# A nanobody against phosphoribosyl-ATP pyrophosphatase

This site asked a binder to handle dense charge and nonpolar surface side by side. On the target, phosphoribosyl-ATP pyrophosphatase from Pseudomonadota, helices presented clustered carboxylates alongside basic, aliphatic and aromatic side chains, next to a short acidic loop.

Target sequence: MNNPNDIDFLLELEAVIESRKNANTDDSYTAELFAGGPTRIAQKIGEEGVELALAAVQGQRDEIVGEAADLIYHLLVLLKSQDLSLVDVVNELRARHR

Starting nanobody: QVQLQESGGGLVQAGGSLRLSCTTSGFTSRRVEASWFRQAPGEEREFVGAISKKGGFTDYADSVKGRFTISRDNAKNTFYLQMNSLKTEDTAVYYCAAVDLALIVSDGGYFYWGQGTQVTVSS

Modelled complex:
Amino acid sequence: MNNPNDIDFLLELEAVIESRKNANTDDSYTAELFAGGPTRIAQKIGEEGVELALAAVQGQRDEIVGEAADLIYHLLVLLKSQDLSLVDVVNELRARHR
Amino acid sequence: QVQLQESGGGLVQAGGSLRLSCTTSGFTSRRVEASWFRQAPGEEREFVGAISKKGGFTDYADSVKGRFTISRDNAKNTFYLQMNSLKTEDTAVYYCAAVDLALIVSDGGYFYWGQGTQVTVSS
């Protein structure tokens, strides 16, 4: 009965990412990403997207989940770097569903 | 325990080349990304470049693009920074840094740092 709560972890993760926005860049990769700015974060999105696609076409099932997790993490960083949220993305998708 | 150790620094003439190494130990995951940073006296630490966990992607600061190349040898647990066409402006302490993306949720992806290696470029 906890499958909806598994997805809700993304909201917890988003809050964790937000809390790291001003952390010491010497200690936190996530803080370093925020300090590096849009170009740095966008490149990570591209890298993880390609690695996920390669894992999928090469049939590496356990790598697919790992690469998808990496991509989702960096997507949330990108959204928070622009003062956007996962809820904004969900609202957009919901509007398309009608 | 995760440890990183740089080597290969030294004195080199402008126009010359130098190769830095960063040997790592203690990582238990395949999801390690590596970066190189540098810090000149009186300056903030500056990103030099990074290499993805599988080595297929590299990124470089504009100031070193075309002159520096990052690579990795996973069998030796070693990352490299090949520096060509060195300029006096490249004089700095060079640091390797690494993060285990498998741990990024729990601790923000704690950066592990080497002690640094001095690179001095003379005219």

All structures and outcomes here were computed rather than measured, and real binding may differ. Numbering is sequential along each chain and follows no antibody scheme. Each round modified the reference, the best design so far.

## Round 1: G109Y

Binder Gly109, in CDR3, shared a backbone hydrogen bond with target Tyr29. With G109Y, predicted binding improved, and the variant became the reference.

The tyrosine kept that bond and lay against target Tyr29 and Tyr73, which binder Ile104 gave up. Its ring probably covered this aromatic patch more effectively.

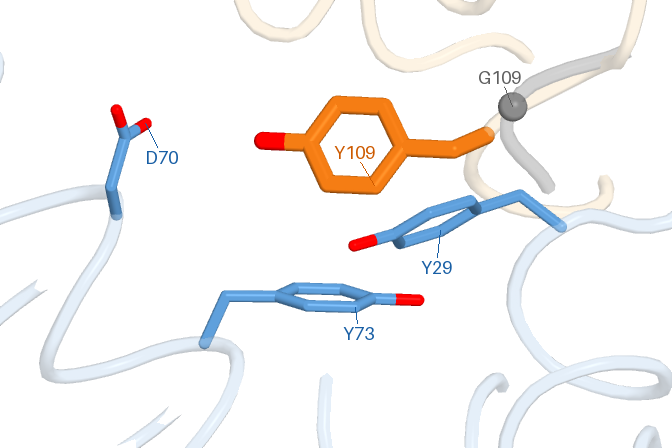
G109Y, with the old residue in gray, the new in orange, and target Tyr29, Asp70 and Tyr73 in blue. Throughout, dashed lines are the polar contacts of just the one model drawn; the text follows the consensus of the predictions, so the two can differ.

## Round 2: G108L

Neighboring binder Gly108 only grazed target Val16 and Tyr73. The G108L variant was predicted to bind less tightly than the reference and was dropped.

Leucine found no lasting partner, and binder Tyr109 lost its backbone bond to target Tyr29. In this background, the loop may have depended on glycine's flexibility.

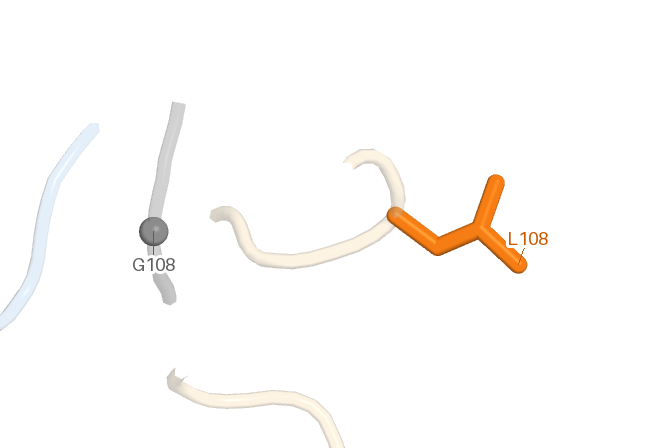
G108L, with the old binder laid onto the new pose and no target residue near enough to draw.

## Round 3: K54R and F111D

Binder Lys54, in CDR2, formed salt bridges with target Glu63 and Glu67. Binder Phe111, in CDR3, bonded to the backbone of target Asp27 and covered Asp27, Ser28, Tyr29 and Glu32. Variant K54R/F111D showed a large loss in computed affinity and was discarded.

Arginine switched to target Glu51, while aspartate scarcely reached the loop. A carboxylate plausibly suited those acidic surroundings poorly, though either mutation could have contributed.

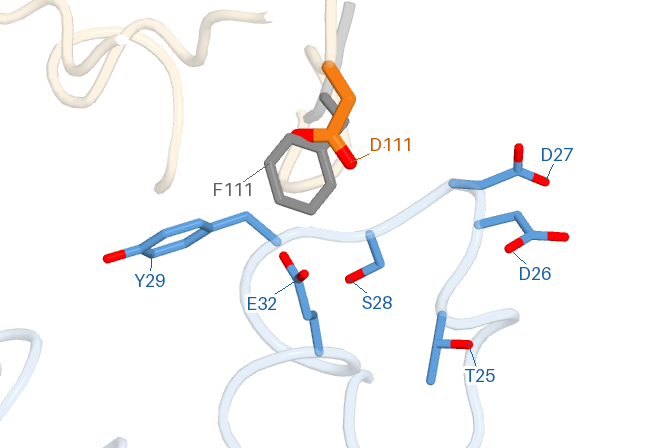
F111D beside target Thr25 through Tyr29 and Glu32.

## Round 4: I104L

Binder Ile104, in CDR3, rested against target Leu13. With I104L, modelled binding worsened, so isoleucine stayed.

Leucine met target Tyr29 and Tyr73 and bonded through its backbone to Arg20, while binder Tyr109 lost Tyr73. The two binder side chains may have competed for one patch.

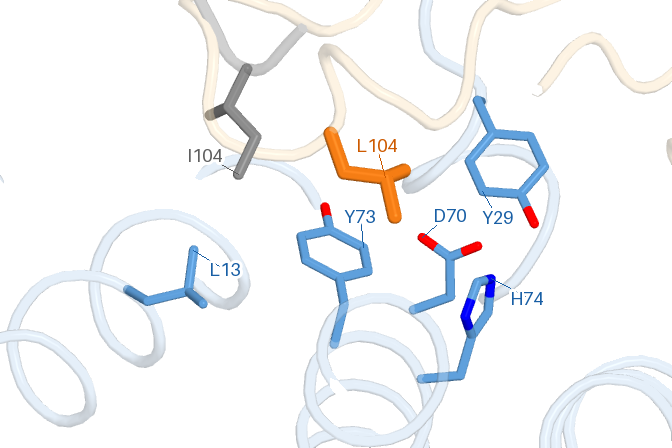
I104L with target Leu13, Tyr29, Asp70, Tyr73 and His74.

## Round 5: F111N

Binder Phe111, lying across target Asp27 to Tyr29 and Glu32, was now mutated alone. The F111N variant was expected to bind less tightly than the reference and was set aside.

Asparagine made only glancing contact, and the backbone bonds from binder positions 109 and 111 disappeared. A small polar group apparently could not replace the ring's broad surface.

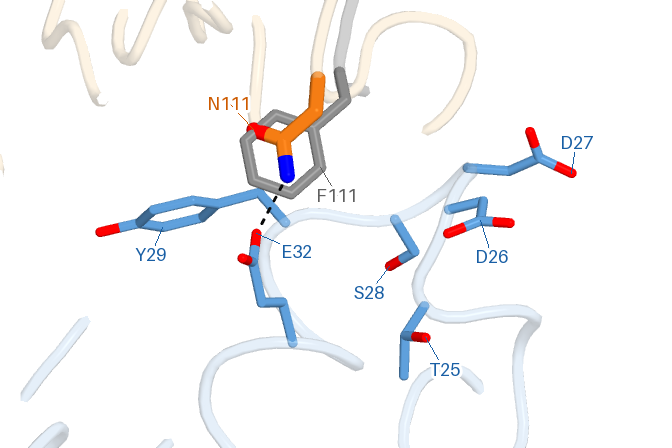
F111N beside target Thr25 through Tyr29 and Glu32.

## Round 6: F111V

The same binder phenylalanine on the target loop was exchanged for valine. Variant F111V registered a loss in predicted affinity, and phenylalanine remained.

Valine preserved the backbone bond to target Asp27 and contact with Asp27 through Tyr29, but missed Glu32. Nonpolar character alone seemed insufficient without the ring's reach.

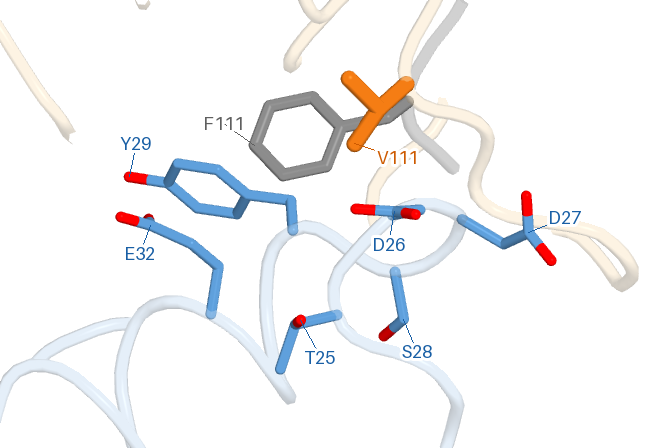
F111V beside target Thr25 through Tyr29 and Glu32.

## Round 7: E33Y

Binder Glu33, in CDR1, paired with target Arg40 and Lys44 while sitting near the like charges of Glu47 and Glu48. With E33Y, predicted binding worsened sharply, and the reference stood.

Tyrosine leaned on target Tyr29 and Lys44 but could form no salt bridges. Those attractions had probably outweighed any repulsion from the nearby acids.

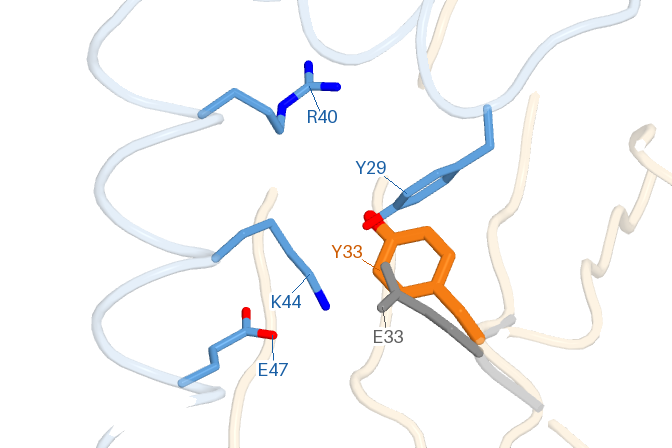
E33Y with target Tyr29, Arg40, Lys44 and Glu47.

## Round 8: V99I

Binder Val99, in CDR3, contacted target Tyr29. The V99I variant was modelled as binding far less tightly than the reference and was dropped.

Isoleucine still touched Tyr29, but that residue's backbone bond to binder Tyr109 vanished, as did the bridge from binder Asp59 to target Arg40. An extra methylene in a snug space may have shifted the interface.

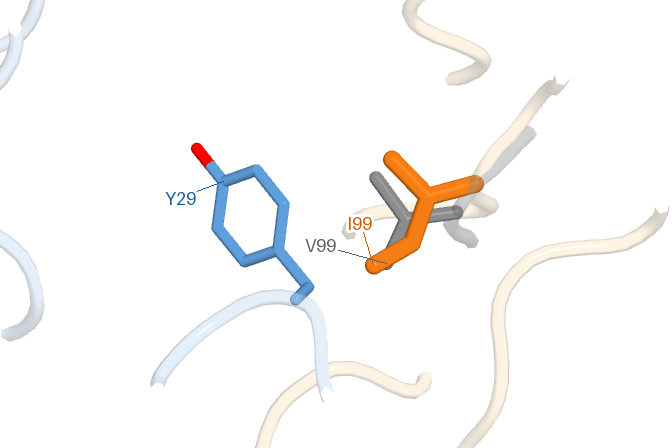
V99I against target Tyr29.

## Round 9: E33V and F57H

Binder Glu33 bridged to target Arg40 and Lys44, and binder Phe57, in CDR2, lay over target Glu47 and Val50. Variant E33V/F57H gave a large loss in computed affinity and was discarded.

The binder could not be placed reliably, so no contacts could explain the result or divide it between the mutations.

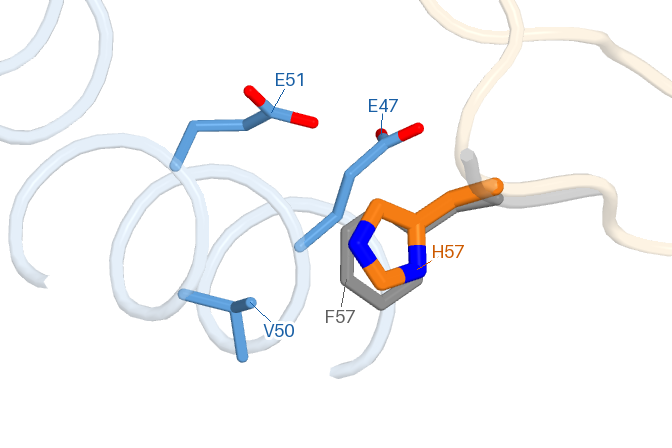
F57H with target Glu47, Val50 and Glu51.

## Round 10: K53M and K54Y

In the binder's CDR2, Lys53 formed salt bridges with target Glu48, Glu51, Glu67 and Asp70, and Lys54 with target Glu63 and Glu67. With K53M and K54Y together, predicted binding worsened greatly, and both lysines stayed.

Methionine hardly met the target, while tyrosine touched target Glu51 and hydrogen-bonded to Glu63. Removing positive charge opposite this acidic cluster was the likely cost, although neither mutation was isolated.

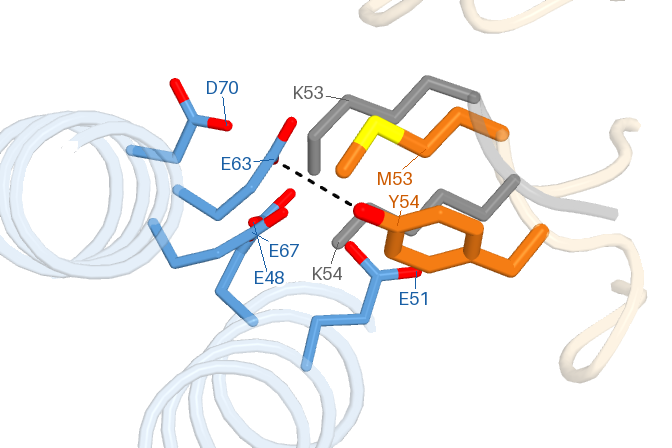
K53M and K54Y with target Glu48, Glu51, Glu63, Glu67 and Asp70.

## Round 11: G108V

Binder Gly108 still only brushed target Val16 and Tyr73. The G108V variant was predicted to bind less tightly than the reference and was not kept.

Valine made no stable contact, and binder Tyr109 lost both target Tyr73 and its backbone bond to Tyr29. As in round 2, a side chain here seemed to unsettle its neighbor.

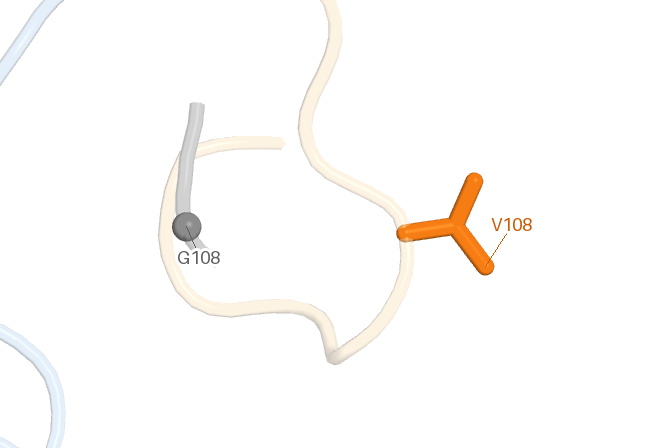
G108V, with the old binder overlaid on the new pose and no target residue within drawing range.

## Round 12: R31S

Binder Arg31, in CDR1, paired with target Glu63, Glu67 and Asp70 and hydrogen-bonded to the backbone of Gly66. Variant R31S showed a loss in modelled affinity, so arginine stayed.

Serine held no persistent contact, presumably because it lacked both the length and the charge to engage that acidic helix.

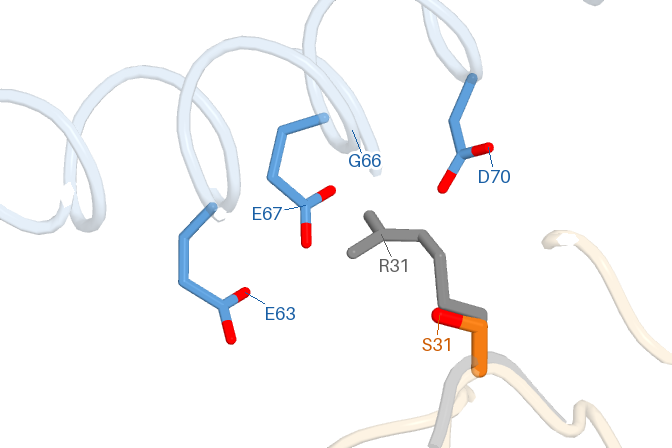
R31S with target Glu63, Gly66, Glu67 and Asp70.

## Round 13: A50Q and K53R

Binder Ala50, in CDR2, skimmed target Arg40, while binder Lys53 sat among target Glu48, Glu51, Glu67 and Asp70. With A50Q and K53R, computed binding worsened, and neither was retained.

Glutamine hydrogen-bonded to target Glu47. Arginine paired with target Glu63 and Glu67, and binder Lys54 lost Glu67. The placement of the charge may have mattered, but the bulkier glutamine could also have been responsible.

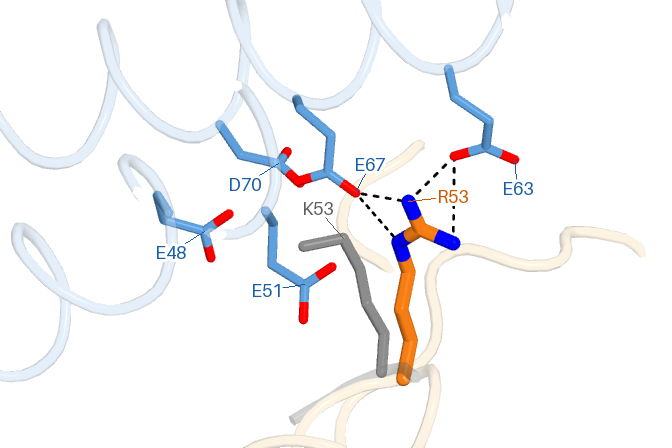
K53R with target Glu48, Glu51, Glu63, Glu67 and Asp70.

## Round 14: Y109K

Binder Tyr109 lay against target Tyr29 and Tyr73, with a backbone bond to the former. The Y109K variant was expected to bind less tightly than the reference and was dropped.

Lysine touched target Asp27 instead, without forming a salt bridge, and binder Phe111 lost its backbone bond there. This was probably poor compensation for leaving the aromatic patch.

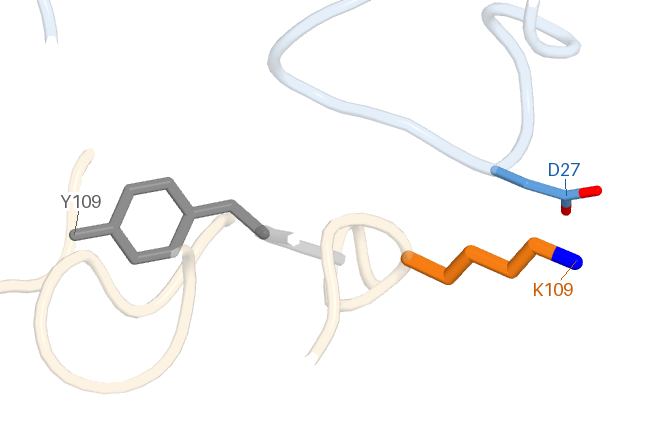
Y109K near target Asp27, with the old binder laid onto the new pose.

## Round 15: Y109R

Arginine next replaced binder Tyr109, the partner of target Tyr29 and Tyr73. Variant Y109R returned a loss in predicted affinity, leaving the reference unchanged.

Arginine merely grazed target Asp27. Together with the lysine result, this suggested that the position favored a ring over a positive charge, despite the acidic loop nearby.

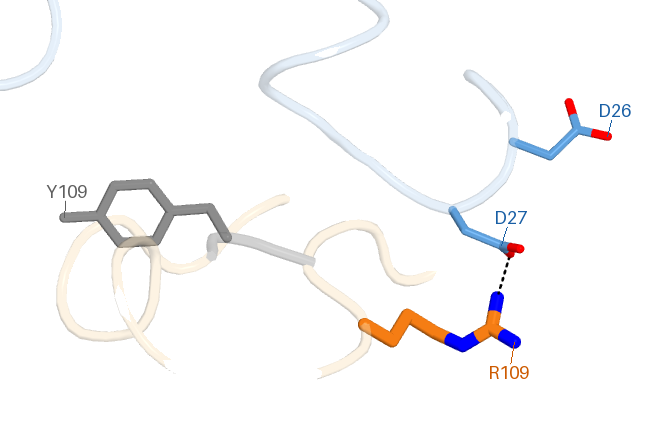
Y109R near target Asp26 and Asp27, with the old binder laid onto the new pose.

## Round 16: G55H

Binder Gly55, in CDR2, had no consistent partner on the target. With G55H, modelled binding improved, and the mutation joined G109Y in the reference.

Histidine hydrogen-bonded to target Glu51 through both backbone and side chain, and rested against Glu51 and Leu54. Binder Lys53 released Glu51, while binder Asp107 gained a bridge to target Arg20. The new hydrogen bonds to the carboxylate likely drove the gain.

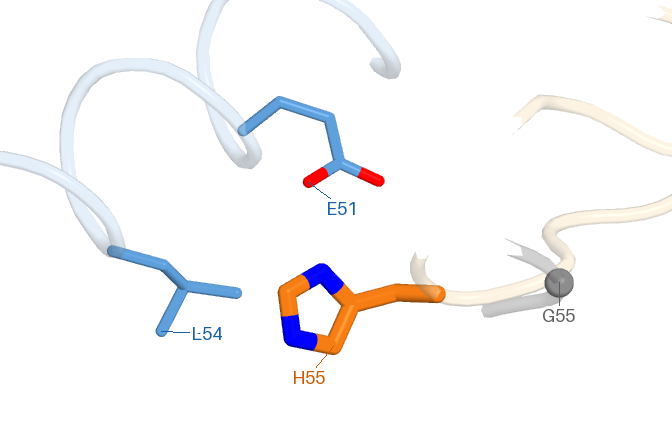
G55H with target Glu51 and Leu54.

## Round 17: G108L

In the new reference, binder Gly108 made no lasting target contact. This G108L variant was predicted to bind about as tightly as the reference, and glycine was kept.

Leucine now reached target Val16 and Arg20, while binder Asp107 lost its bridge to Arg20, perhaps an even trade. Unlike in round 2, the backbone bond of binder Tyr109 was not lost, so the mutation's cost appeared to depend on its background.

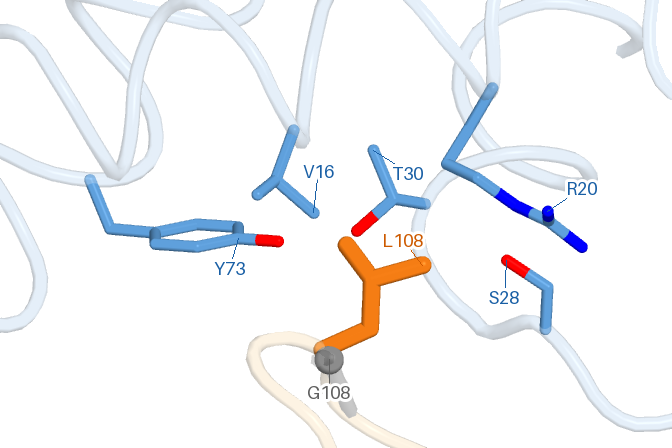
G108L with target Val16, Arg20, Ser28, Thr30 and Tyr73.

## Round 18: H55S

Binder His55 hydrogen-bonded to target Glu51 and touched Leu54. Variant H55S showed essentially no change in computed affinity, and histidine stayed.

Serine lost Leu54 but preserved the hydrogen bonding, and binder Ser52 and Lys53 also engaged target Glu51. Donating hydrogen bonds therefore seemed more important here than having a ring.

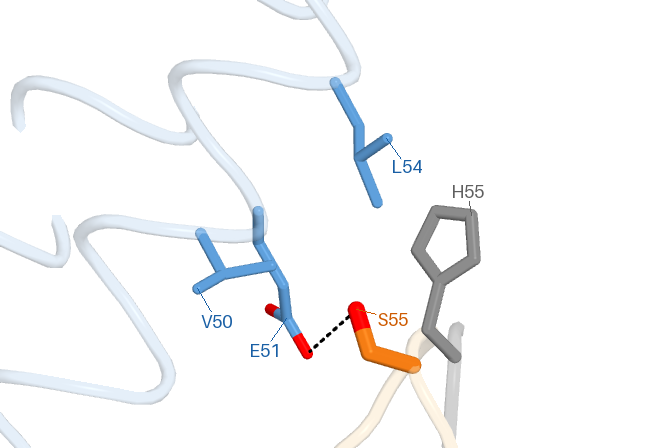
H55S with target Val50, Glu51 and Leu54.

## Round 19: S52N and Y110P

Binder Ser52, in CDR2, lightly touched target Glu47 and Glu51. Binder Tyr110, in CDR3, hydrogen-bonded to target Arg20 and lay on Asp27 and Ser28. With S52N and Y110P, predicted binding improved, and both entered the reference.

Asparagine hydrogen-bonded to target Glu51. Proline made little contact, but binder Leu101 and Ile104 gained target His74 and Tyr73, respectively, while salt bridges to target Arg20 and Arg40 were lost. The new hydrogen bond, a stiffer CDR3, or both may have helped; their effects were not separated.

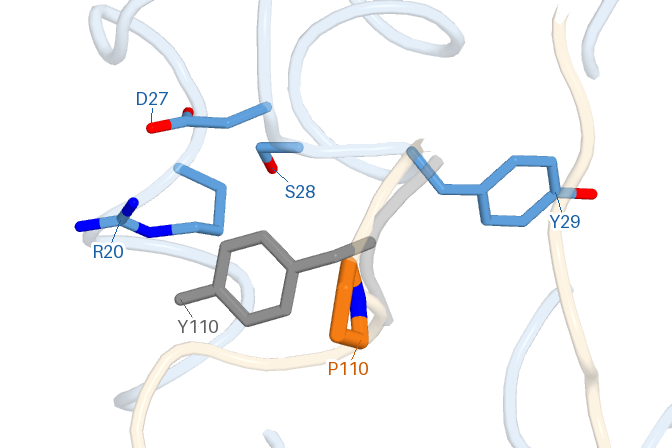
Y110P with target Arg20, Asp27, Ser28 and Tyr29.

## The resulting design

The best design carried S52N, G55H, G109Y and Y110P, and was predicted to bind far better than the starting nanobody, with a confidently modelled interface.

Final sequence: QVQLQESGGGLVQAGGSLRLSCTTSGFTSRRVEASWFRQAPGEEREFVGAINKKHGFTDYADSVKGRFTISRDNAKNTFYLQMNSLKTEDTAVYYCAAVDLALIVSDGYPFYWGQGTQVTVSS

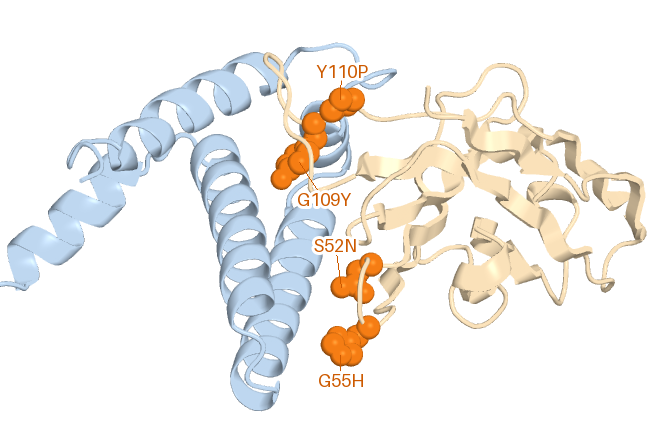
The whole final complex, with the target in pale blue, the binder in pale orange and the mutated side chains as orange spheres.

## What this target wants from a binder

Opposite the target's acidic helices, the predictions favored positive charge at binder positions 31, 53 and 54, although the lysines were changed only in double mutants. They also favored a hydrogen-bond donor, histidine or serine, at binder position 55 facing target Glu51, possibly supported by binder Asn52. Binder position 33 was best left acidic, facing target Lys44.

Around target Tyr29, the predictions favored aromatic rings at binder positions 109 and 111, with backbone bonds to target Tyr29 and Asp27. Close by, the binder fared better with Val99 and Ile104 than with their near relatives, and glycine was the safest choice at 108, where leucine was tolerated in only one background.

The changes to avoid, by these predictions, were stripping out salt-bridging charges, replacing the rings at 109 and 111 with small or charged side chains, and adding bulk at position 99.